Side-chain edits in a nanobody designed against a Desulfuromonadia SCP2 domain-containing protein

The starting design was a nanobody with its framework and CDR2 against a helix of the target, an SCP2 domain-containing protein from Desulfuromonadia, and its CDR3 reaching toward the target's loops. All structures and binding outcomes described here were computed, not measured.

Target sequence: MVEKIFATLEQHYQPGCVNEPVTFYFSIGAVKRTVFLQKDACRVELGRTVAEADCVCKMEENFFLKIWNDGYRPGLKDFLSGAIKSNDPQRLKLFLAAFGKGE

Starting nanobody sequence: QVQLQESGGGLVQAGGSLRLSCAASGTSFRILAMGWYRQAPGKERELVAGIDSSGNTFYADSVKSRFTISRDNAKNTVYLQMNSLKPEDTAVYYCAAFAGSREGGDYWGQGTQVTVSS

This is the structural model for those sequences.
């Protein structure tokens, strides 16, 4: 399920969501992906292909699917419990909006 | 590297109060959230309370209304005011900080003992 989402991600990108390139690293259970967002394009690479992504998000597959499929948005308790780890939760919101999963 | 130092633990009678402090030092990057956790002998560590940089708070049901978390942004310090203490609150209390490091890392203090006698 998560693999399929990232395999088709480029097709659902909404251009113009970023003015400067932004790099994401997702570690979602066994699924590891690096995503590059540019003004007009999105690119997805397998694994961790950059040393320092702008935003890192780590969680289990079922937690990601709640966010992606069910509209769940992580709150303070999720970060405190370790259900999701991220250095920049605000950029996760940007990522979701860039693929029509905003708000 | 973030260093966390808890203080304010000790021995108190049931019904009493304690205020724990956790001071964060040794970092220039932003702390996104801080939390208090506790571990009683033979039990797993549990989340007690937390606060983020915007002032949003979380409380475990077992401490809601008795404990209050607050933050002094100027000092990078969080406080846990513990009122109406019960013997069940006896535990080592740990502070943790969740920082904007590239790995989304967390940092933990050494813990401070809180003992509530009946």
């Amino acid at each position: 399920m998560v693999e399929k989402i990232f395999a088709t991600l480029e097709q659902h990108y909404q251009p113009g969501c970023v003015n400067e390139p932004v790099t994401f690293y997702f570690s979602i259970g066994a699924v590891k992906r690096t995503v590059f967002l540019q003004k007009d394009a999105c690119r997805v690479e397998l694994g961790r292909t950059v040393a320092e992504a702008d935003c890192v998000c780590k969680m289990e597959e079922n937690f990601f699917l709640k966010i992606w499929n069910d509209g769940y948005r992580p709150g303070l308790k999720d970060f405190l419990s370790g259900a999701i780890k991220s250095n920049d939760p605000q950029r996760l919101k940007l990522f979701l909006a860039a693929f029509g999963k905003g708000e | 590297q973030v260093q966390l130092q808890e203080s304010g633990g000790g021995l108190v009678q049931a019904g009493g109060s304690l205020r724990l402090s956790c001071a964060a030092s040794g970092t220039s990057f932003r702390i996104l959230a801080m939390g208090w956790y506790r571990q009683a002998p033979g039990k797993e560590r549990e989340l007690v309370a937390g606060i983020d940089s915007s002032g949003n708070t979380f409380y475990a049901d077992s401490v809601k209304s008795r404990f209050t978390i607050s933050r002094d942004n100027a000092k990078n310090t969080v406080y846990l005011q513990m009122n109406s203490l019960k013997p069940e609150d006896t535990a080592v209390y740990y502070c943790a900080a969740f920082a904007g490091s590239r790995e989304g890392g967390d940092y933990w203090g050494q813990g401070t003992q809180v003992t509530v006698s009946s």

Numbering is sequential along each chain. At the target helix, binder Asp52 lay against Leu76, Phe58 against Lys77, and Leu47 and Phe98 against Leu80, whose backbone hydrogen-bonded to binder Tyr37. Binder Arg102 and Glu103 supplied salt bridges. Each mutant was made from, and compared with, the parent sequence, meaning the best design up to that point.

In Phe98Tyr+Ala99Met, the original phenylalanine rested on target Leu80, while the alanine had no lasting contact. In terms of predicted binding, this was a step backward. Tyr98 lay against target Phe79 and hydrogen-bonded to the target Ser86 backbone, and Met99 found no partner. The new bond may not have repaid the cost of burying a hydroxyl.

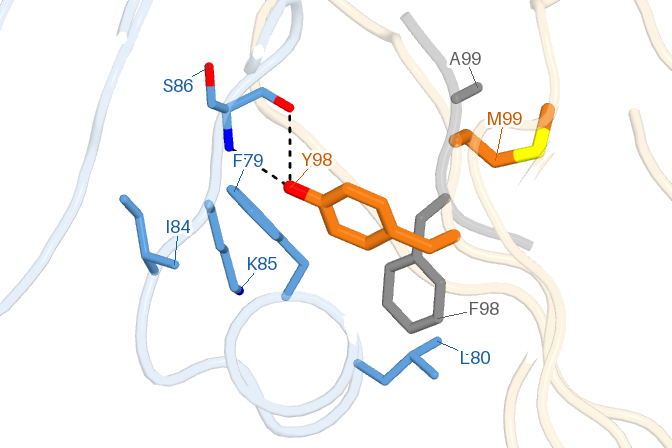
Phe98Tyr+Ala99Met, with old side chains in gray, new ones in orange, and target residues including Phe79, Leu80 and Ser86 in blue. Here and below, any dashes link polar atoms that lie close in one sampled model; the discussion ignores those that don't recur across predictions.

Arg102Tyr+Glu103Gly replaced an arginine paired with target Glu52 and a glutamate paired with target Arg48 and Lys58. The modelled hold on the target became looser. Tyr102 settled against target Val56, Lys58 and Lys85, with Gly103 only grazing the last. Aromatic packing apparently did not make up for the salt bridges.

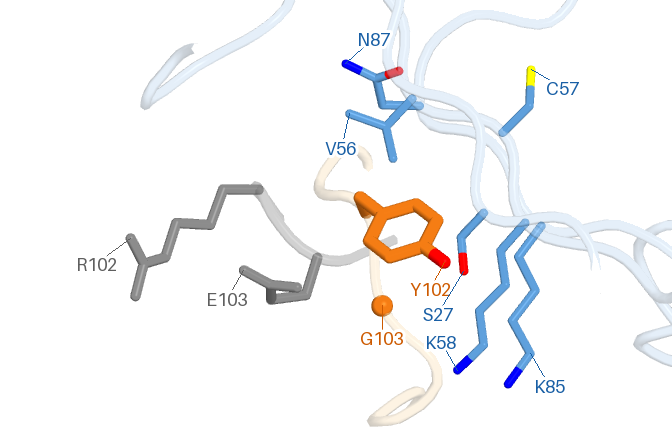
Arg102Tyr+Glu103Gly near target Val56, Lys58 and Lys85, with the old binder superposed on the new pose.

Gly50Ile+Asp52Leu+Phe58Tyr altered CDR2, where the glycine brushed target Leu76 and Leu80, the aspartate met target Leu76, and the phenylalanine met target Lys77. This mutant was predicted to bind far less tightly than the parent sequence. It could not be placed reliably, so crowding of the helix by larger side chains was only a conjecture.

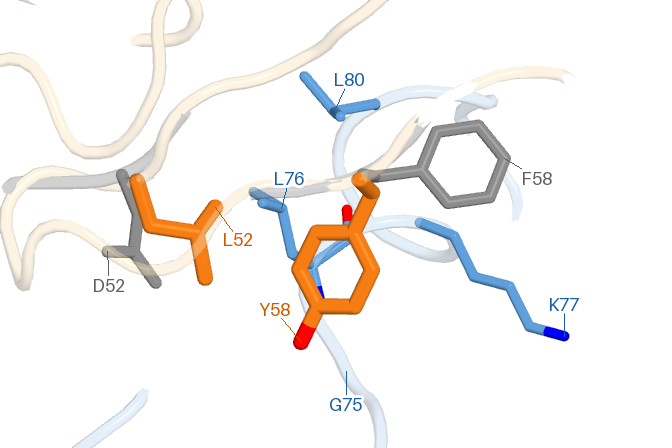
Phe58Tyr and Asp52Leu superposed on the earlier pose, near target Leu76, Lys77 and Leu80.

Asp52Val+Arg102Lys+Gly104Ser changed the partners of target Leu76 and Glu52, along with a glycine skimming target Lys85, Ser86 and Asn87. The result was that computed binding deteriorated sharply. No dependable pose emerged, leaving no contacts to explain the loss.

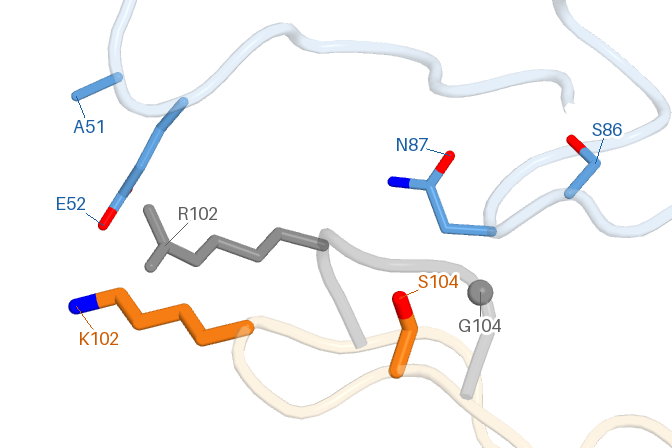
Arg102Lys and Gly104Ser superposed on the earlier pose, near target Glu52, Ser86 and Asn87.

Ser28Thr+Arg102Tyr replaced a CDR1 serine without steady contacts and the arginine bridging to target Glu52. For predicted binding, it was a setback. Thr28 stayed unengaged, while Tyr102 nestled among target Tyr25, Ser27, Arg48, Val56 and Lys58, hydrogen-bonding to that serine. Binder Glu103 lost its salt bridges too, again suggesting that charge pairing outweighed added packing.

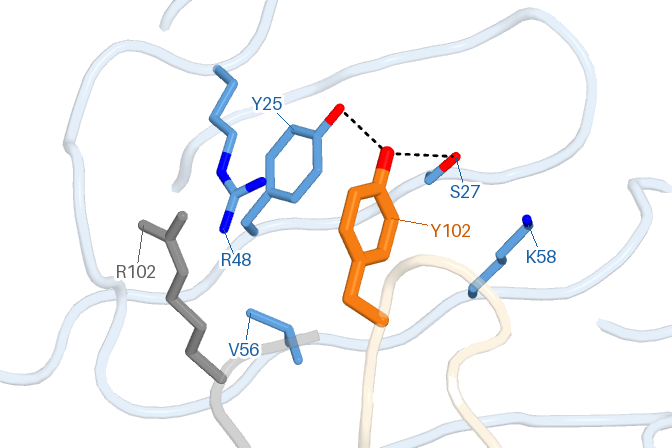
Arg102Tyr near target Tyr25, Ser27 and Arg48, with the old binder superposed on the new pose.

Gly100Lys+Ser101Asn enlarged two CDR3 residues that only lightly touched target Asn87. The predicted hold became tighter, and both edits entered the parent sequence. Lys100 lay against target Asp88 in a salt bridge, and the Asn101 backbone hydrogen-bonded to target Asn87. Matching the acidic loop residue plausibly helped, although neither edit was tried alone.

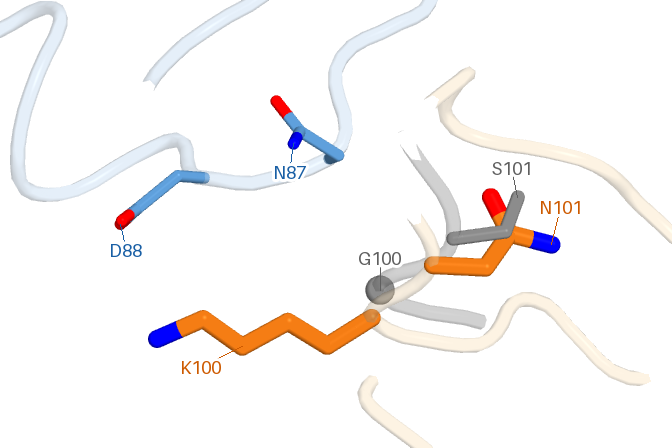
Gly100Lys+Ser101Asn beside target Asn87 and Asp88.

Phe58Tyr+Lys100Gly+Glu103Asn changed the residues touching target Lys77, Asp88 and Arg48, respectively. The mutant was expected to bind less tightly than the new parent sequence. Tyr58 kept its contact, but the salt bridges at 100 and 103 disappeared, which probably mattered more than a new backbone hydrogen bond from Asn103 to target Lys58. Binder Arg102 switched from target Glu52 to Asp54.

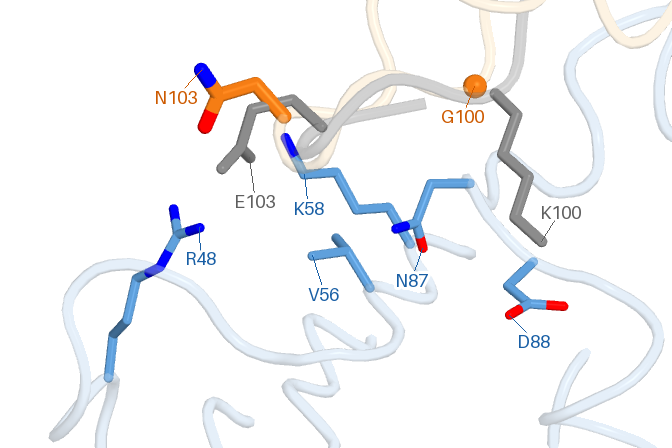
Glu103Asn and Lys100Gly with target Arg48, Lys58 and Asp88.

In Phe58Asp+Asn101Tyr+Gly104Pro, the old phenylalanine met target Lys77, the asparagine backbone bonded to target Asn87, and the glycine grazed target Ser86 and Asn87. Overall, modelled binding deteriorated greatly. Yet Asp58 paired with target Lys77, Tyr101 kept the backbone bond, and Pro104 lay against target Val56 and Lys85 through Asn87. These contacts did not explain the loss.

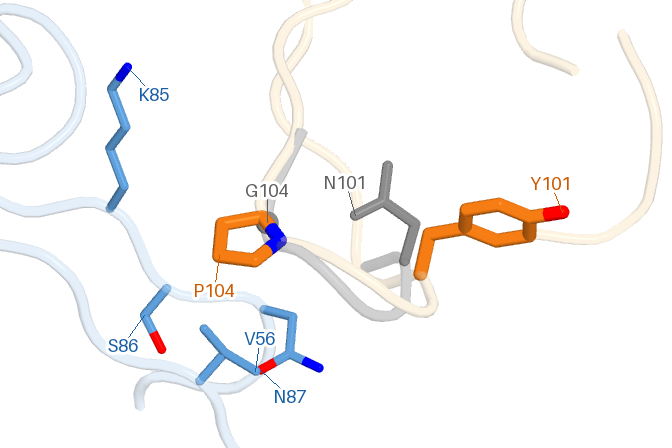
Gly104Pro and Asn101Tyr with target Val56, Lys85, Ser86 and Asn87.

Asn56Ile+Phe58Ala replaced an asparagine at the edge of target Leu76 and the ring resting on target Lys77. In computed binding, it fell behind the parent sequence. Ile56 stayed peripheral, Ala58 touched both target residues, and the binder Tyr59 backbone bonded to target Lys77. A methyl group may have covered the helix less well than a ring.

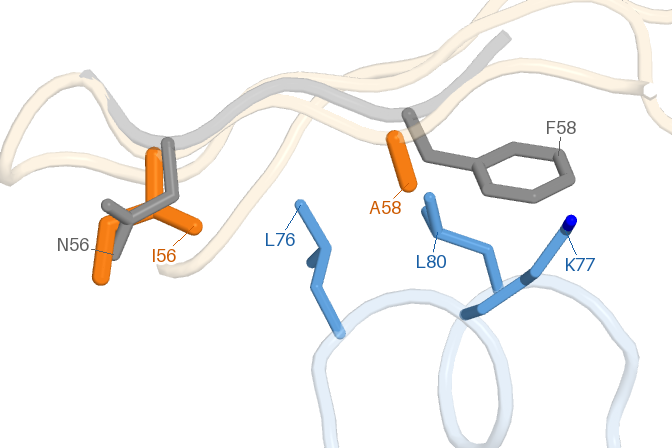
Asn56Ile+Phe58Ala with target Leu76, Lys77 and Leu80.

Phe58Tyr+Ala99Leu+Gly104Pro changed the ring on target Lys77, an unengaged alanine, and the glycine beside target Ser86 and Asn87. The modelled grip tightened, and all three edits were carried forward. Tyr58 spanned target Leu76 and Lys77, and Pro104 fitted against target Val56, Lys85 and Ser86. Leu99 made no steady contact, and binder Lys100 kept its salt bridge but lost its packing. Broader coverage and a stiffer CDR3 may both have contributed.

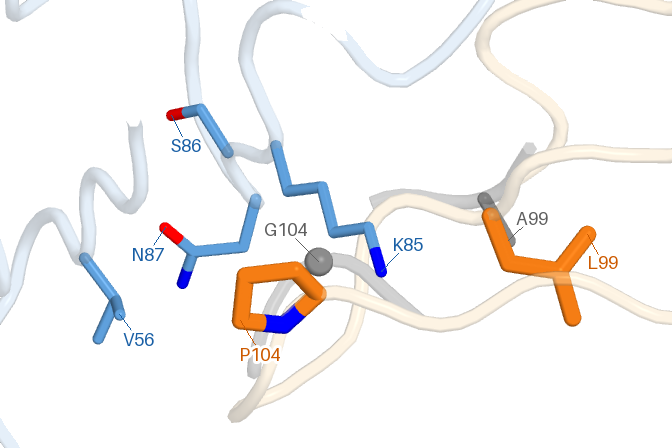
Gly104Pro and Ala99Leu with target Val56, Lys85 and Ser86.

Tyr58Arg+Pro104Phe replaced the tyrosine on target Leu76 and Lys77 and the proline on target Val56, Lys85 and Ser86. This mutant was predicted to bind much less tightly. Its placement was uncertain, but arginine might have been repelled by target Lys77, or phenylalanine might have been too bulky for the proline's site.

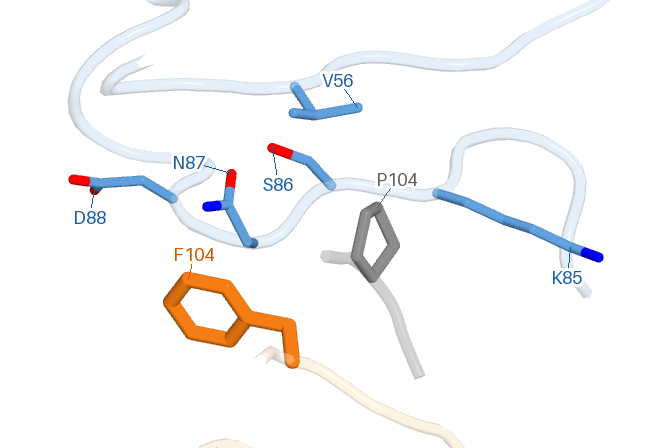
Pro104Phe superposed on the earlier pose, near target Val56, Lys85 and Ser86.

Leu32Val+Lys100Tyr altered a CDR1 leucine, by then resting on target Phe79, and the lysine paired with target Asp88. Here, predicted binding worsened severely. Val32 only brushed target Pro89, Tyr100 lay on target Asn87 and Asp88 without charge pairing, and binder Asp52 lost its packing against target Leu76. The shorter side chain, the missing charge or both could have been responsible.

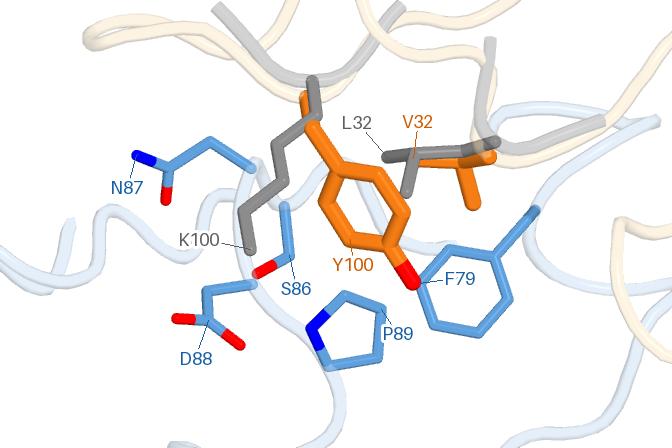
Leu32Val+Lys100Tyr with target Phe79, Asp88 and Pro89.

In Leu32Ser+Phe98Leu+Arg102Phe, the old leucine touched target Phe79, the phenylalanine target Phe79 and Leu80, and the arginine target Glu52 and Asn87. In terms of modelled binding, this was a step down. Leu98 kept its partners, but Ser32 disengaged and Phe102 merely skimmed target Asn87. A salt bridge gained between binder Glu103 and target Lys58 seemingly did not compensate.

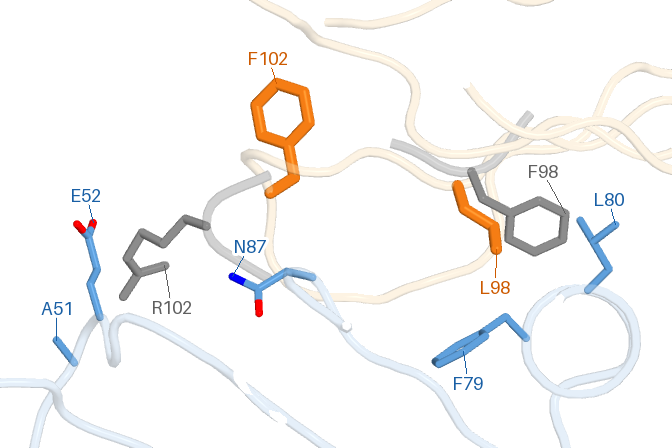
Arg102Phe and Phe98Leu with target Glu52, Phe79 and Leu80.

Met34Phe+Gly105Asp replaced a methionine in marginal contact with target Leu80 and a glycine with no steady partner. The computed hold became tighter, and both edits joined the parent sequence. Phe34 remained marginal and Asp105 unengaged, so the contacts did not account for the gain. An effect on the nanobody's own conformation was possible.

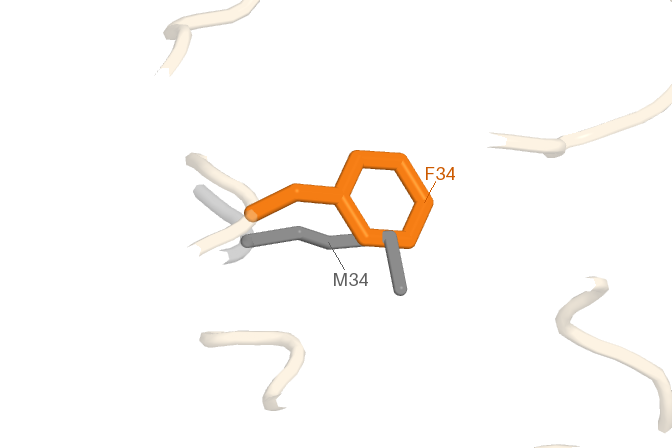
Met34Phe, with no target residue close enough to be drawn.

Phe98Leu+Glu103Asn changed the ring on target Phe79 and Leu80 and the glutamate paired with target Arg48. The mutant was expected to bind less tightly. Leu98 retained only target Phe79, Asn103 had no lasting contact, and binder Leu32, Ala33 and Asp52 lost their packing on the helix. Reduced helix coverage and the lost salt bridge were both plausible causes.

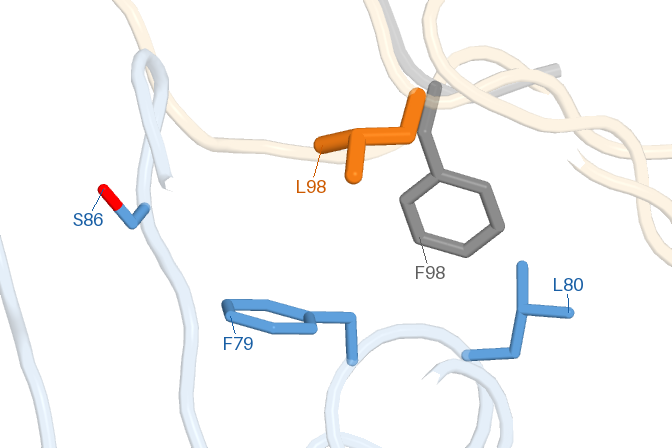
Phe98Leu with target Phe79, Leu80 and Ser86.

Leu32Lys+Glu103Gln replaced the leucine on target Phe79 and the glutamate bridging to target Arg48. The upshot was a large deterioration in predicted binding. Lys32 hydrogen-bonded to the target Ser86 backbone and Gln103 to target Arg48, while binder Ala33 and Phe98 came away from target Phe79. Hydrogen bonds were probably poor substitutes for a hydrophobic cluster and a charge pair.

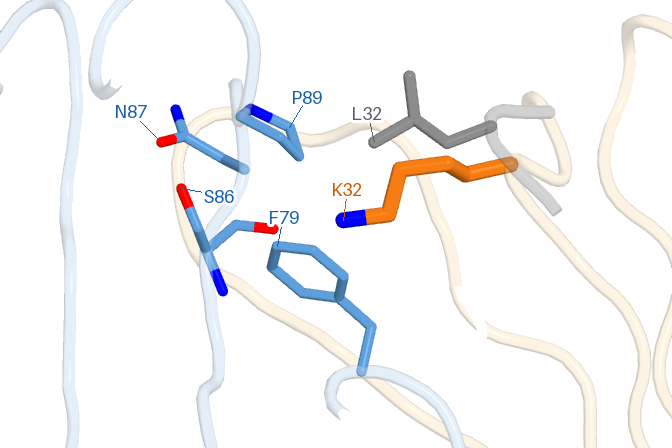
Leu32Lys with target Phe79, Ser86 and Pro89.

The best design overall was Met34Phe+Phe58Tyr+Ala99Leu+Gly100Lys+Ser101Asn+Gly104Pro+Gly105Asp. It had a confidently modelled interface and was predicted to bind far better than the starting design.

Final nanobody sequence: QVQLQESGGGLVQAGGSLRLSCAASGTSFRILAFGWYRQAPGKERELVAGIDSSGNTYYADSVKSRFTISRDNAKNTVYLQMNSLKPEDTAVYYCAAFLKNREPDDYWGQGTQVTVSS

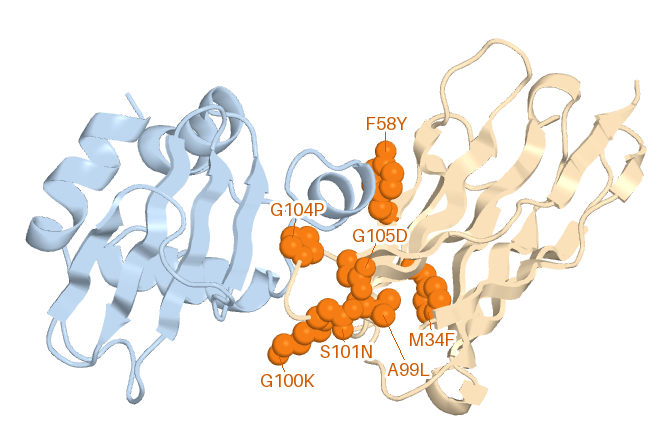
The final complex, with the target in pale blue, the binder in pale orange, and side chains differing from the start as orange spheres.

The predictions favored a largely hydrophobic cover for the target helix at Leu76, Lys77, Phe79 and Leu80, provided by binder Leu32, Ala33, Tyr37, Leu47, Phe98 and an aromatic ring at 58, with Asp52 retained alongside. In CDR3 they favored complementary charges, with Lys100, Arg102 and Glu103 facing target Asp88, Glu52 and Arg48, together with backbone hydrogen bonds to target Asn87 and a compact proline at binder position 104. Binder Phe34, Leu99 and Asp105 accompanied gains without clear interface roles. Because edits always came in groups, each preference remained an inference. The predictions argued against shortening or charging binder Leu32, replacing Asp52 with a hydrophobic residue, removing the ring at 58 or 98, and trading the CDR3 charges for aromatic or neutral side chains, even where those made new contacts.